User: I want to understand what a small binder needs in order to cover one patch of ribosomal RNA small subunit methyltransferase D, from a gammaproteobacterium. The patch mixes aromatic, polar and charged residues.
Target sequence: MTTKGKIRIIGGRYRGRKISVVHEEIRPTSDRVRETLFNWLNPKLVNKSCLDLFAGTGILGIEALSRGAKKVVFVDHRQDIVSEIKNQVTTLQLKNASVIFSDSLSYLENPKHLDPFDIIFLDPPFGVYSLEKLLEHIDKTKSLKPQGMVYYEFSQPLQKKMISNSWDNYRESHAGNVYYGLLTKKTLNKI
Starting binder: SKEERRIELLDEARYILEFVAENLKMKANGYDSNDEDYLIFTDRQLRKLIRRAASILEEAEAL

Predicted structure:
Amino acid sequence: MTTKGKIRIIGGRYRGRKISVVHEEIRPTSDRVRETLFNWLNPKLVNKSCLDLFAGTGILGIEALSRGAKKVVFVDHRQDIVSEIKNQVTTLQLKNASVIFSDSLSYLENPKHLDPFDIIFLDPPFGVYSLEKLLEHIDKTKSLKPQGMVYYEFSQPLQKKMISNSWDNYRESHAGNVYYGLLTKKTLNKI
Amino acid sequence: SKEERRIELLDEARYILEFVAENLKMKANGYDSNDEDYLIFTDRQLRKLIRRAASILEEAEAL
């Protein structure tokens, strides 16, 4: 018997549809965490552009599309992961999904992919790059729109001193050892 | 802690080197910089990533 795990889409247009977890080493965001995250984002997600910068299974970006995101860009540094997400996008007939083979920082710095996003999901594997480093790159490359939001998911509690003065901690929670939340980018009234 | 920071640096270097290895595999299979969905690096760009990973490993060792 060879059965791979499956993750269900919790809400939106594709509620109940499932995607395959082909790579056992990739930890998908749990149903509970995803439900909480997307309740926080509702209705702010509708017609918004999203970046799933460490896409993995792609479930965060796929859930966003299901719940009314205008478009999602999925990025992963592994070709086999990119191929699997492309397969899921095709199978589900998802529109406005782009799946990109790149490492995360190179993607942010690439001028061909410089359209800013409303929401960026940061779920790096095993703490690859600190949140501070990722936020610094997002700011430097202007990858997030004004008043945009960043979702983070880490295995340890986030200390506030790790977040620059440009960010507000809008929401935070945990489920077991998974610590997650939303940061909002402060609107700067002057340069 | 220093130990937590060291682990983060090692994980970062591994992530970069994984991408370098994947990039080399795709180049060997005929992908190039004209592929819209694939960020395929030149040898010069890959050497820059390798030097970045080496610098990160040096930082980790110094902790």
């Amino acid at each position: 018997m060879t059965t791979k795990g499956k993750i269900r889409i919790i809400g939106g247009r594709y509620r109940g549809r499932k995607i395959s977890v082909v790579h056992e080493e990739i930890r998908p965001t749990s149903d509970r965490v995803r439900e909480t995250l997307f309740n926080w984002l509702n209705p702010k997600l509708v017609n918004k552009s999203c970046l799933d910068l460490f896409a993995g299974t792609g479930i965060l970006g796929i859930e966003a599309l299901s719940r009314g995101a205008k478009k999602v860009v999925f990025v992963d540094h592994r070709q086999d992961i990119v191929s699997e997400i492309k397969n899921q996008v095709t199978t589900l007939q998802l529109k406005n999904a782009s799946v990109i083979f790149s490492d995360s920082l190179s993607y942010l710095e690439n001028p061909k992919h410089l359209d800013p996003f409303d929401i960026i999901f940061l779920d790096p594997p095993f703490g690859v790059y600190s949140l501070e480093k990722l936020l610094e790159h997002i700011d430097k490359t202007k990858s997030l729109k004004p008043q945009g939001m960043v979702y983070y998911e880490f295995s340890q509690p986030l200390q506030k001193k790790m977040i620059s003065n440009s960010w507000d901690n809008y929401r935070e929670s945990h489920a077991g050892n998974v610590y997650y939340g939303l940061l909002t980018k402060k609107t700067l009234n002057k340069i | 802690s220093k130990e937590e920071r060291r682990i983060e640096l090692l994980d970062e270097a591994r992530y970069i080197l994984e991408f370098v290895a994947e990039n080399l595999k795709m180049k060997a299979n005929g992908y190039d910089s004209n592929d819209e969905d694939y960020l395929i690096f030149t040898d010069r760009q890959l050497r820059k990533l390798i030097r970045r990973a080496a610098s990160i490993l040096e930082e980790a060792e110094a902790l």
What does the binder sit on?

Model: Its first helix and the loop after it cover the target's strand residues Ser98 to Ser102, helix residues such as Gln79, Lys86 and Lys133, and loop residues such as His77, Asp103 and Phe126 to Tyr129. Everything here is computed, not measured: the complexes are predicted, and binding is judged from how good their interfaces look.

User: Round one mutates two loop residues, Glu36→Leu and Leu39→Val. Glu36 has no steady contact; Leu39 packs against the target's Ser102 and Ser106 and pairs backbone to backbone with its Phe101. Is the double variant going to bind the target worse?

Model: Yes, worse, by prediction. The modelled complex is too uncertain to read new contacts from. Perhaps a greasy side chain suits position 36 poorly, but the pair can't be separated.

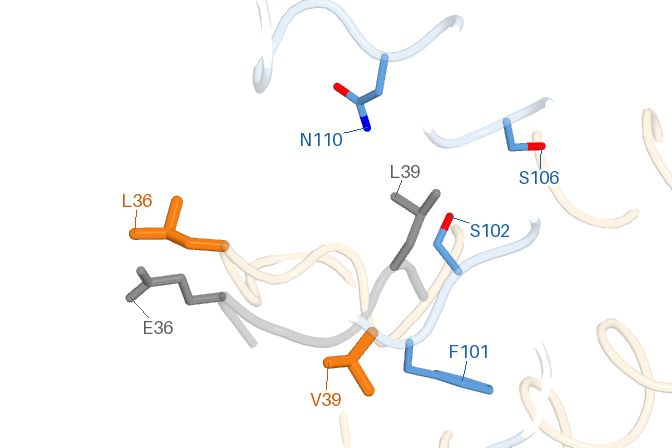
Close-up of Leu39→Val and Glu36→Leu near the target's Phe101, Ser102, Ser106 and Asn110, with old side chains gray, new ones orange and target residues blue. Dashes in these pictures mark polar contacts in a single prediction; a bond that most other predictions lack is treated as absent in the text.

User: Back to the starting design, then. Glu18→Phe on the helix joins Leu39→Val. Glu18 hydrogen-bonds to the target's His77, and Leu39 is as before. Quick sanity check: gain, loss or wash?

Model: A predicted loss. Again the placement isn't reliable enough to list contacts. A likely factor is that phenylalanine's side chain can't replace the hydrogen bond to His77, though Val39 may contribute.

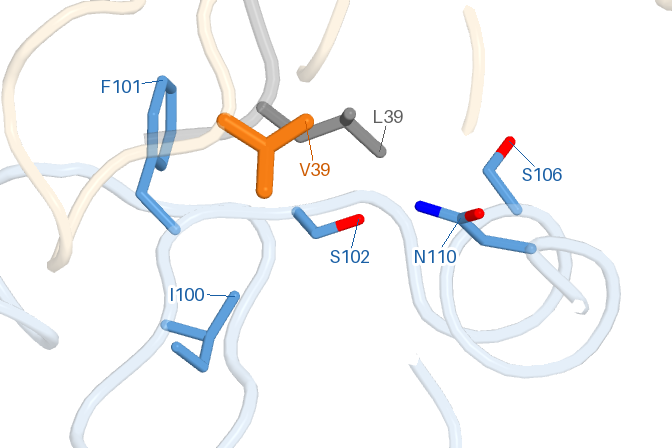
Close-up of Leu39→Val near the target's Ile100, Phe101, Ser102, Ser106 and Asn110.

User: Next, Met26→Leu with Glu36→Leu, still on the starting design. Met26, on the helix, packs on the target's Gln79 and Phe101; Glu36 touches nothing steadily. Classify the variant as affinity-enhancing, affinity-reducing or neutral toward the target.

Model: Affinity-reducing, as modelled. No trustworthy set of new contacts emerges. Met26→Leu swaps one greasy side chain for another, so the loss of charge at 36 is the likelier problem, but that is a guess.

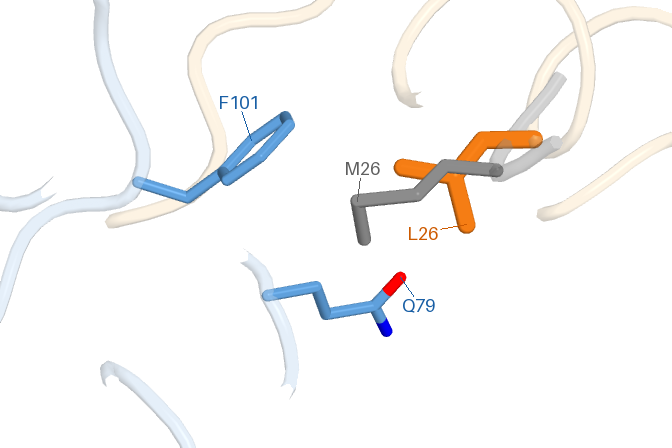
Close-up of Met26→Leu near the target's Gln79 and Phe101.

User: Now two helix mutations, Asp11→Asn and Asn23→Tyr. Asp11 only grazes the target's Phe126 and Val128, and Asn23 only grazes Phe101. Is this variant going to bind worse?

Model: No, better, by prediction, so it becomes the working design. Asn11 now hydrogen-bonds to the backbone of the target's Phe126 and packs on Gly127, while Tyr23 packs on Phe101. Elsewhere, Asp35 gains a salt bridge with the target's Lys86, though Leu39 loses its backbone pairing with Phe101. An aromatic ring meeting Phe101 plausibly helps, but the two mutations share the credit.

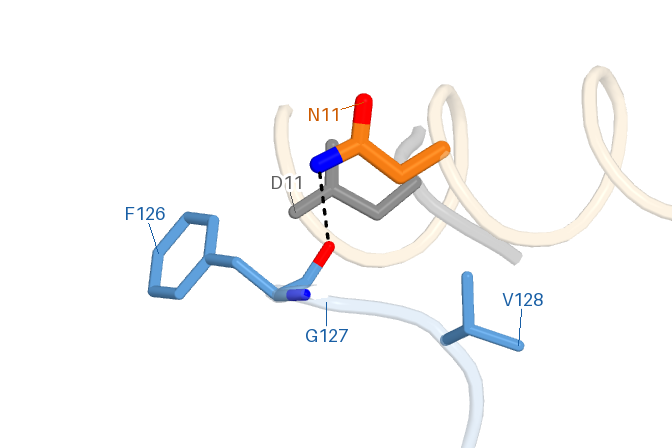
Close-up of Asp11→Asn near the target's Phe126, Gly127 and Val128.

User: On that working design, Glu18→Val and Phe19→Ile. Glu18 hydrogen-bonds to the target's His77; Phe19 packs on His77, Phe101, Ser102 and Asp103. Gain, loss or wash?

Model: A large predicted loss, with no dependable picture of the new contacts. Valine can't make Glu18's hydrogen bond, and isoleucine lacks Phe19's aromatic ring; either could matter.

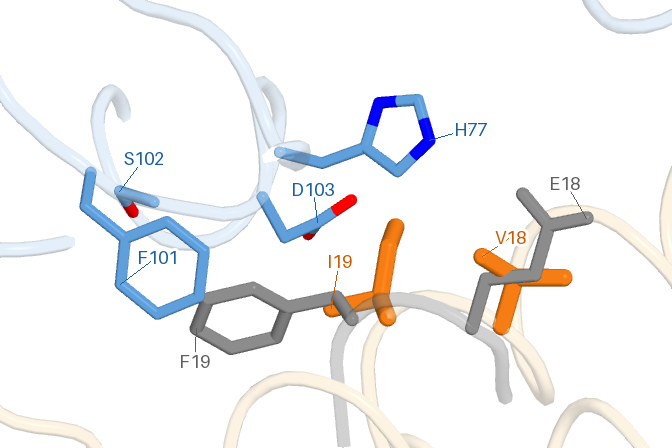
Close-up of Phe19→Ile and Glu18→Val near the target's His77, Phe101, Ser102 and Asp103.

User: Glu8→Arg and Met26→Leu, both on the helix. Glu8 packs on the target's Gly127, and Met26 on Phe101. How would you classify this one: enhancing, reducing or neutral?

Model: Neutral, by prediction, so the working design stands. Arg8 makes only slight contact with the target's Gly127 and Gln156, while Leu26 packs on Gln79 and Phe101. Leucine's greasy side chain probably does much the same job as methionine's here.

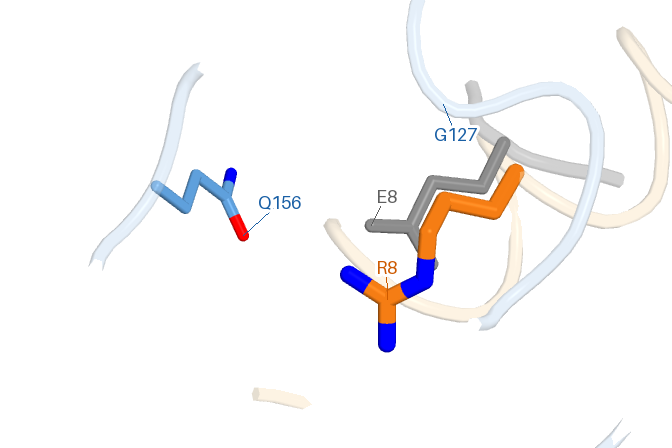
Close-up of Glu8→Arg near the target's Gly127 and Gln156.

User: Phe19→Asn comes with Tyr38→Leu in the loop. Phe19 still packs on the target's His77, Phe101, Ser102 and Asp103, while Tyr38 has slight contact with Ile100 and Phe101. Does the variant bind worse?

Model: Yes, much worse, according to the prediction, and its contacts can't be read with confidence. Asparagine is small and polar, so it probably can't fill Phe19's place. Tyr38→Leu may add to the loss.

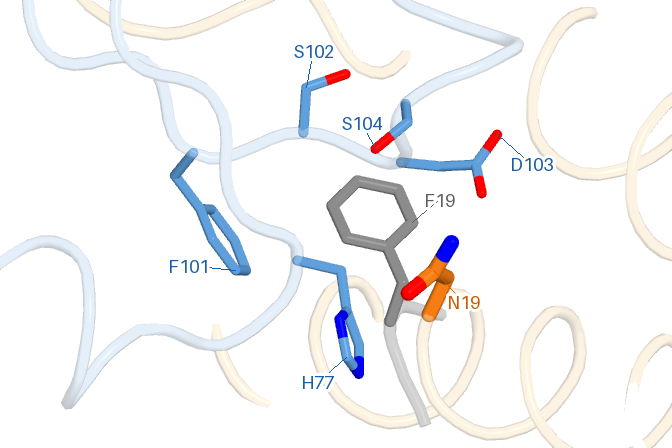
Close-up of Phe19→Asn near the target's His77, Phe101, Ser102, Asp103 and Ser104.

User: Tyr23→Asp and Asp37→Asn. Tyr23 packs on the target's Phe101. Asp37, in the loop, has a salt bridge with Lys86 and backbone pairing with Phe101. Gain, loss or wash?

Model: Loss, and a large one as predicted. The new interface isn't resolved well enough to describe. Aspartate removes the aromatic ring that met Phe101, a plausible cause, but Asn37 can't be cleared of blame.

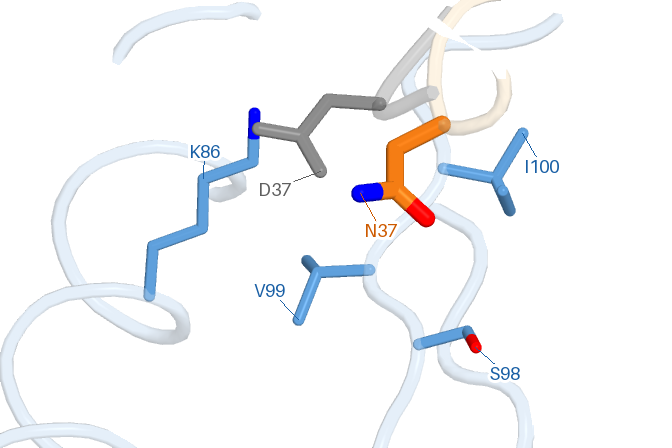
Close-up of Asp37→Asn near the target's Lys86, Ser98, Val99 and Ile100.

User: Two charged helix residues next: Glu12→Arg and Glu22→Asp. Glu12 packs on the target's Tyr129 and has a salt bridge with Lys133. Glu22 hydrogen-bonds to the backbone of Gln79 and packs on Gln79 and Phe101. Enhancing, reducing or neutral?

Model: Neutral, as modelled; the working design doesn't change. Arg12 loses the salt bridge and puts like charge near Lys133, but gains a hydrogen bond to the backbone of the target's Val128. Asp22 keeps all of Glu22's listed contacts, probably because it is also acidic.

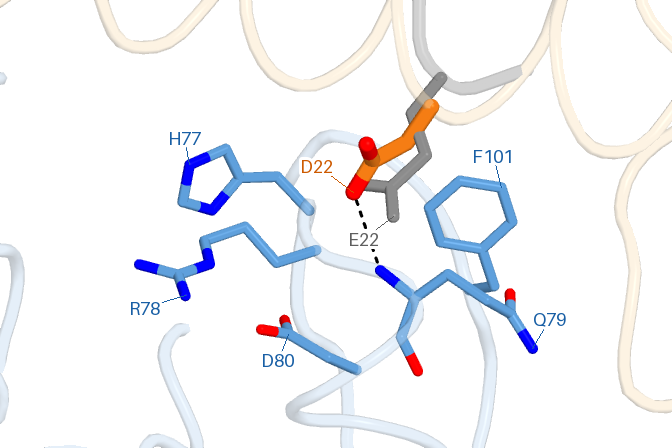
Close-up of Glu22→Asp near the target's His77, Arg78, Gln79, Asp80 and Phe101.

User: Tyr15→Trp on the helix and Asp37→Thr in the loop. Tyr15 packs on the target's Phe54, His77, Asp103, Val128 and Tyr129 and hydrogen-bonds to the backbone of Ser104. Asp37 is as before. Will this bind worse?

Model: No, better, the prediction says, and this is the new working design. Trp15 loses the contacts with the target's Asp103 and Ser104 but packs on Pro125. Thr37 gives up the salt bridge, yet hydrogen-bonds to Lys86 and to the backbone of Val99, and keeps the pairing with Phe101. Threonine's polar side chain may suit this spot without a charge, but the round doesn't isolate it.

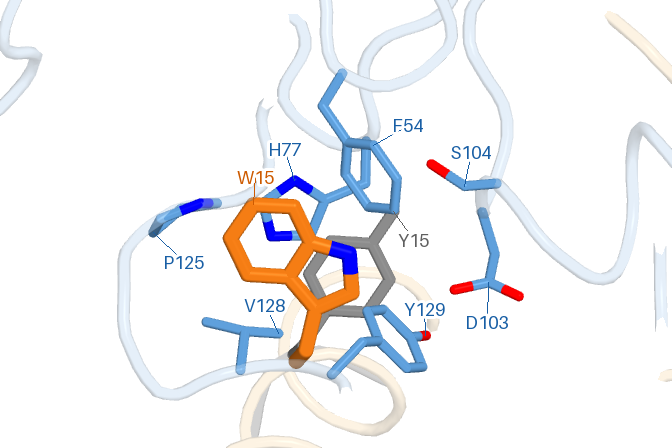
Close-up of Tyr15→Trp near the target's Phe54, His77, Asp103, Ser104, Pro125, Val128 and Tyr129.

User: What about Trp15→Tyr, undoing that change, with Tyr23→Asn? Trp15 packs on the target's Phe54, His77, Pro125, Val128 and Tyr129, and Tyr23 on Phe101. Gain, loss or wash?

Model: A large loss is predicted, without a clear view of the new contacts. Asparagine at 23 again lacks the ring that packs on Phe101, which may explain it, though both positions changed.

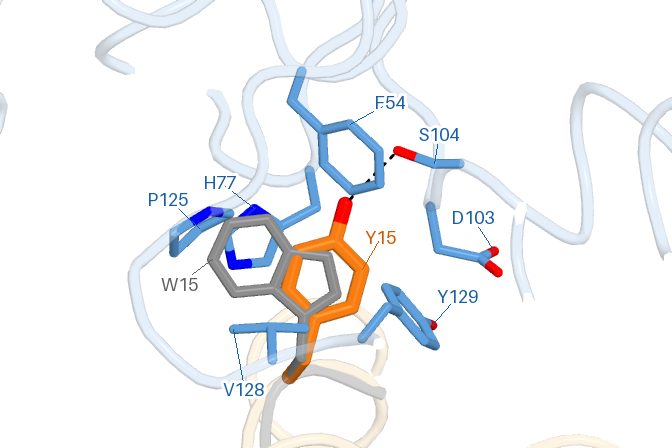
Close-up of Trp15→Tyr near the target's Phe54, His77, Asp103, Ser104, Pro125, Val128 and Tyr129.

User: Trp15→Tyr again, now with Leu39→Val. Trp15's contacts are unchanged; Leu39 currently packs on the target's Ile100 and His113. Classify it.

Model: Affinity-enhancing, by a large predicted margin, so it becomes the working design. Tyr15 regains packing on the target's Asp103 and the hydrogen bond to the backbone of Ser104, while Val39 only skims Ile100 and Asn110. Tyrosine, both aromatic and polar, plausibly suits this mixed pocket, but Val39's share is unknown. Because Trp15→Tyr also featured in the previous round, that loss now points more towards Asn23.

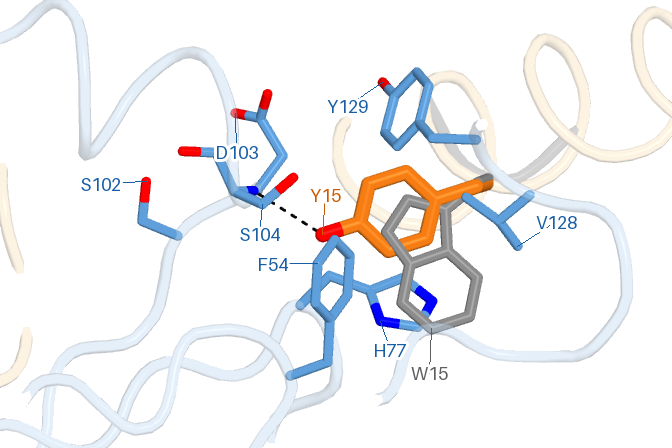
Close-up of Trp15→Tyr near the target's Phe54, His77, Ser102, Asp103, Ser104, Val128 and Tyr129.

User: Phe19→Tyr and Glu22→Phe. Phe19 packs on the target's His77, Phe101, Ser102 and Asp103. Glu22 packs on Arg78 and Phe101 and hydrogen-bonds with Gln79 through both side chain and backbone. Is it going to bind worse?

Model: Yes, far worse, by prediction. Tyr19 keeps all of Phe19's packing, but Phe22 loses the hydrogen bonds with Gln79, and Tyr15 loses its contacts with Asp103 and Ser104. Replacing an acidic side chain with a greasy one at 22 is the likelier fault, though Tyr19 isn't tested alone.

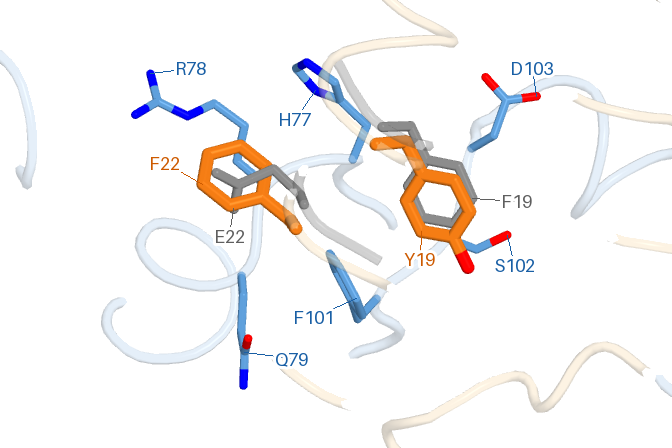
Close-up of Phe19→Tyr and Glu22→Phe near the target's His77, Arg78, Gln79, Phe101, Ser102 and Asp103.

User: Phe19→Ile with Phe41→Ile in the loop. Phe19 is as described, and Phe41 packs on the target's Ser106. Gain, loss or wash?

Model: Loss, again large in the prediction. Ile19 still packs on the target's His77 and Asp103 but no longer on Phe101 or Ser102, and Ile41 has only faint contact with Asp103 and Ser106. Isoleucine is greasy but has no ring, so it probably covers less surface at both positions.

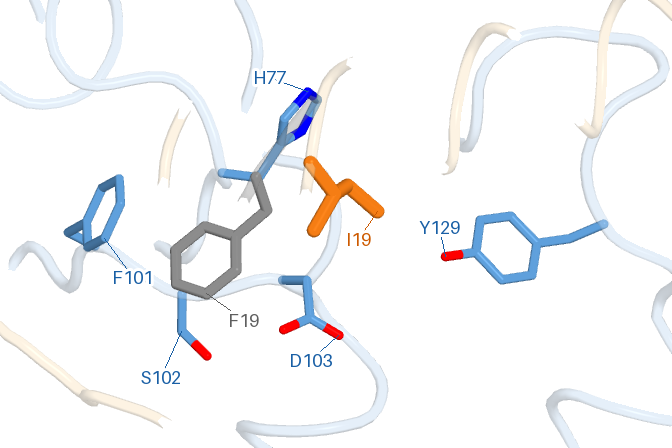
Close-up of Phe19→Ile near the target's His77, Phe101, Ser102, Asp103 and Tyr129.

User: And Phe19→Gln with Glu22→Ser, where both old residues keep the contacts already given? Enhancing, reducing or neutral?

Model: Affinity-reducing, strongly so as modelled, and the new contacts remain unclear. Glutamine has no greasy ring, and serine is shorter than glutamate and uncharged; the round can't weigh one against the other.

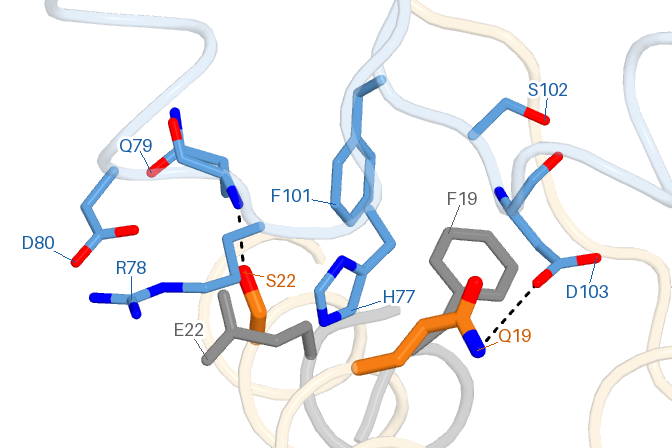
Close-up of Phe19→Gln and Glu22→Ser near the target's His77, Arg78, Gln79, Asp80, Phe101, Ser102 and Asp103.

User: Which design comes out best overall?

Model: The working design from the Trp15→Tyr and Leu39→Val round, predicted to bind far better than the start. It differs from the start by Asp11→Asn, Asn23→Tyr, Asp37→Thr and Leu39→Val.
Best design: SKEERRIELLNEARYILEFVAEYLKMKANGYDSNDETYVIFTDRQLRKLIRRAASILEEAEAL

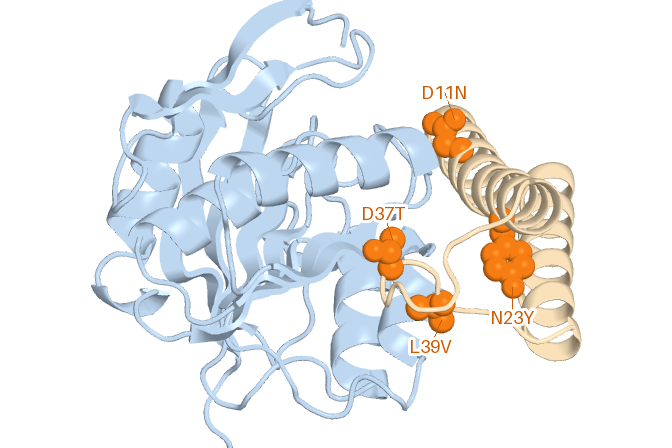
The whole complex, with the target pale blue, the binder pale orange and the side chains that differ from the start shown as orange spheres.

User: So what does this target want from a binder?

Model: The predictions favor a helix with an aromatic face. Phe19 lies against the target's His77 and Phe101, and every round that replaces it does far worse, always alongside a second mutation. Tyr23 adds a ring on Phe101, and rounds that put Asp or Asn there lose heavily. At 15, tyrosine can both pack and reach the backbone of Ser104; tryptophan is tolerated, in a round that improves.

Around those rings, keep polar groups that have partners: Glu18 for His77, an acid at 22 for Gln79, and Asn11 for the backbone of Phe126. Position 26 needs only a greasy side chain, and 8 and 12 seem forgiving. In the loop, Thr37 bonds with Lys86 and Val99, while Val39 appears in both losing and winning pairs, so its value depends on context or partner.

What to avoid, as far as paired mutations can show, is a greasy residue at 18, 22 or 36, a small or polar one at 19, and the loss of the ring at 23. Whether any of these designs really binds is still unknown.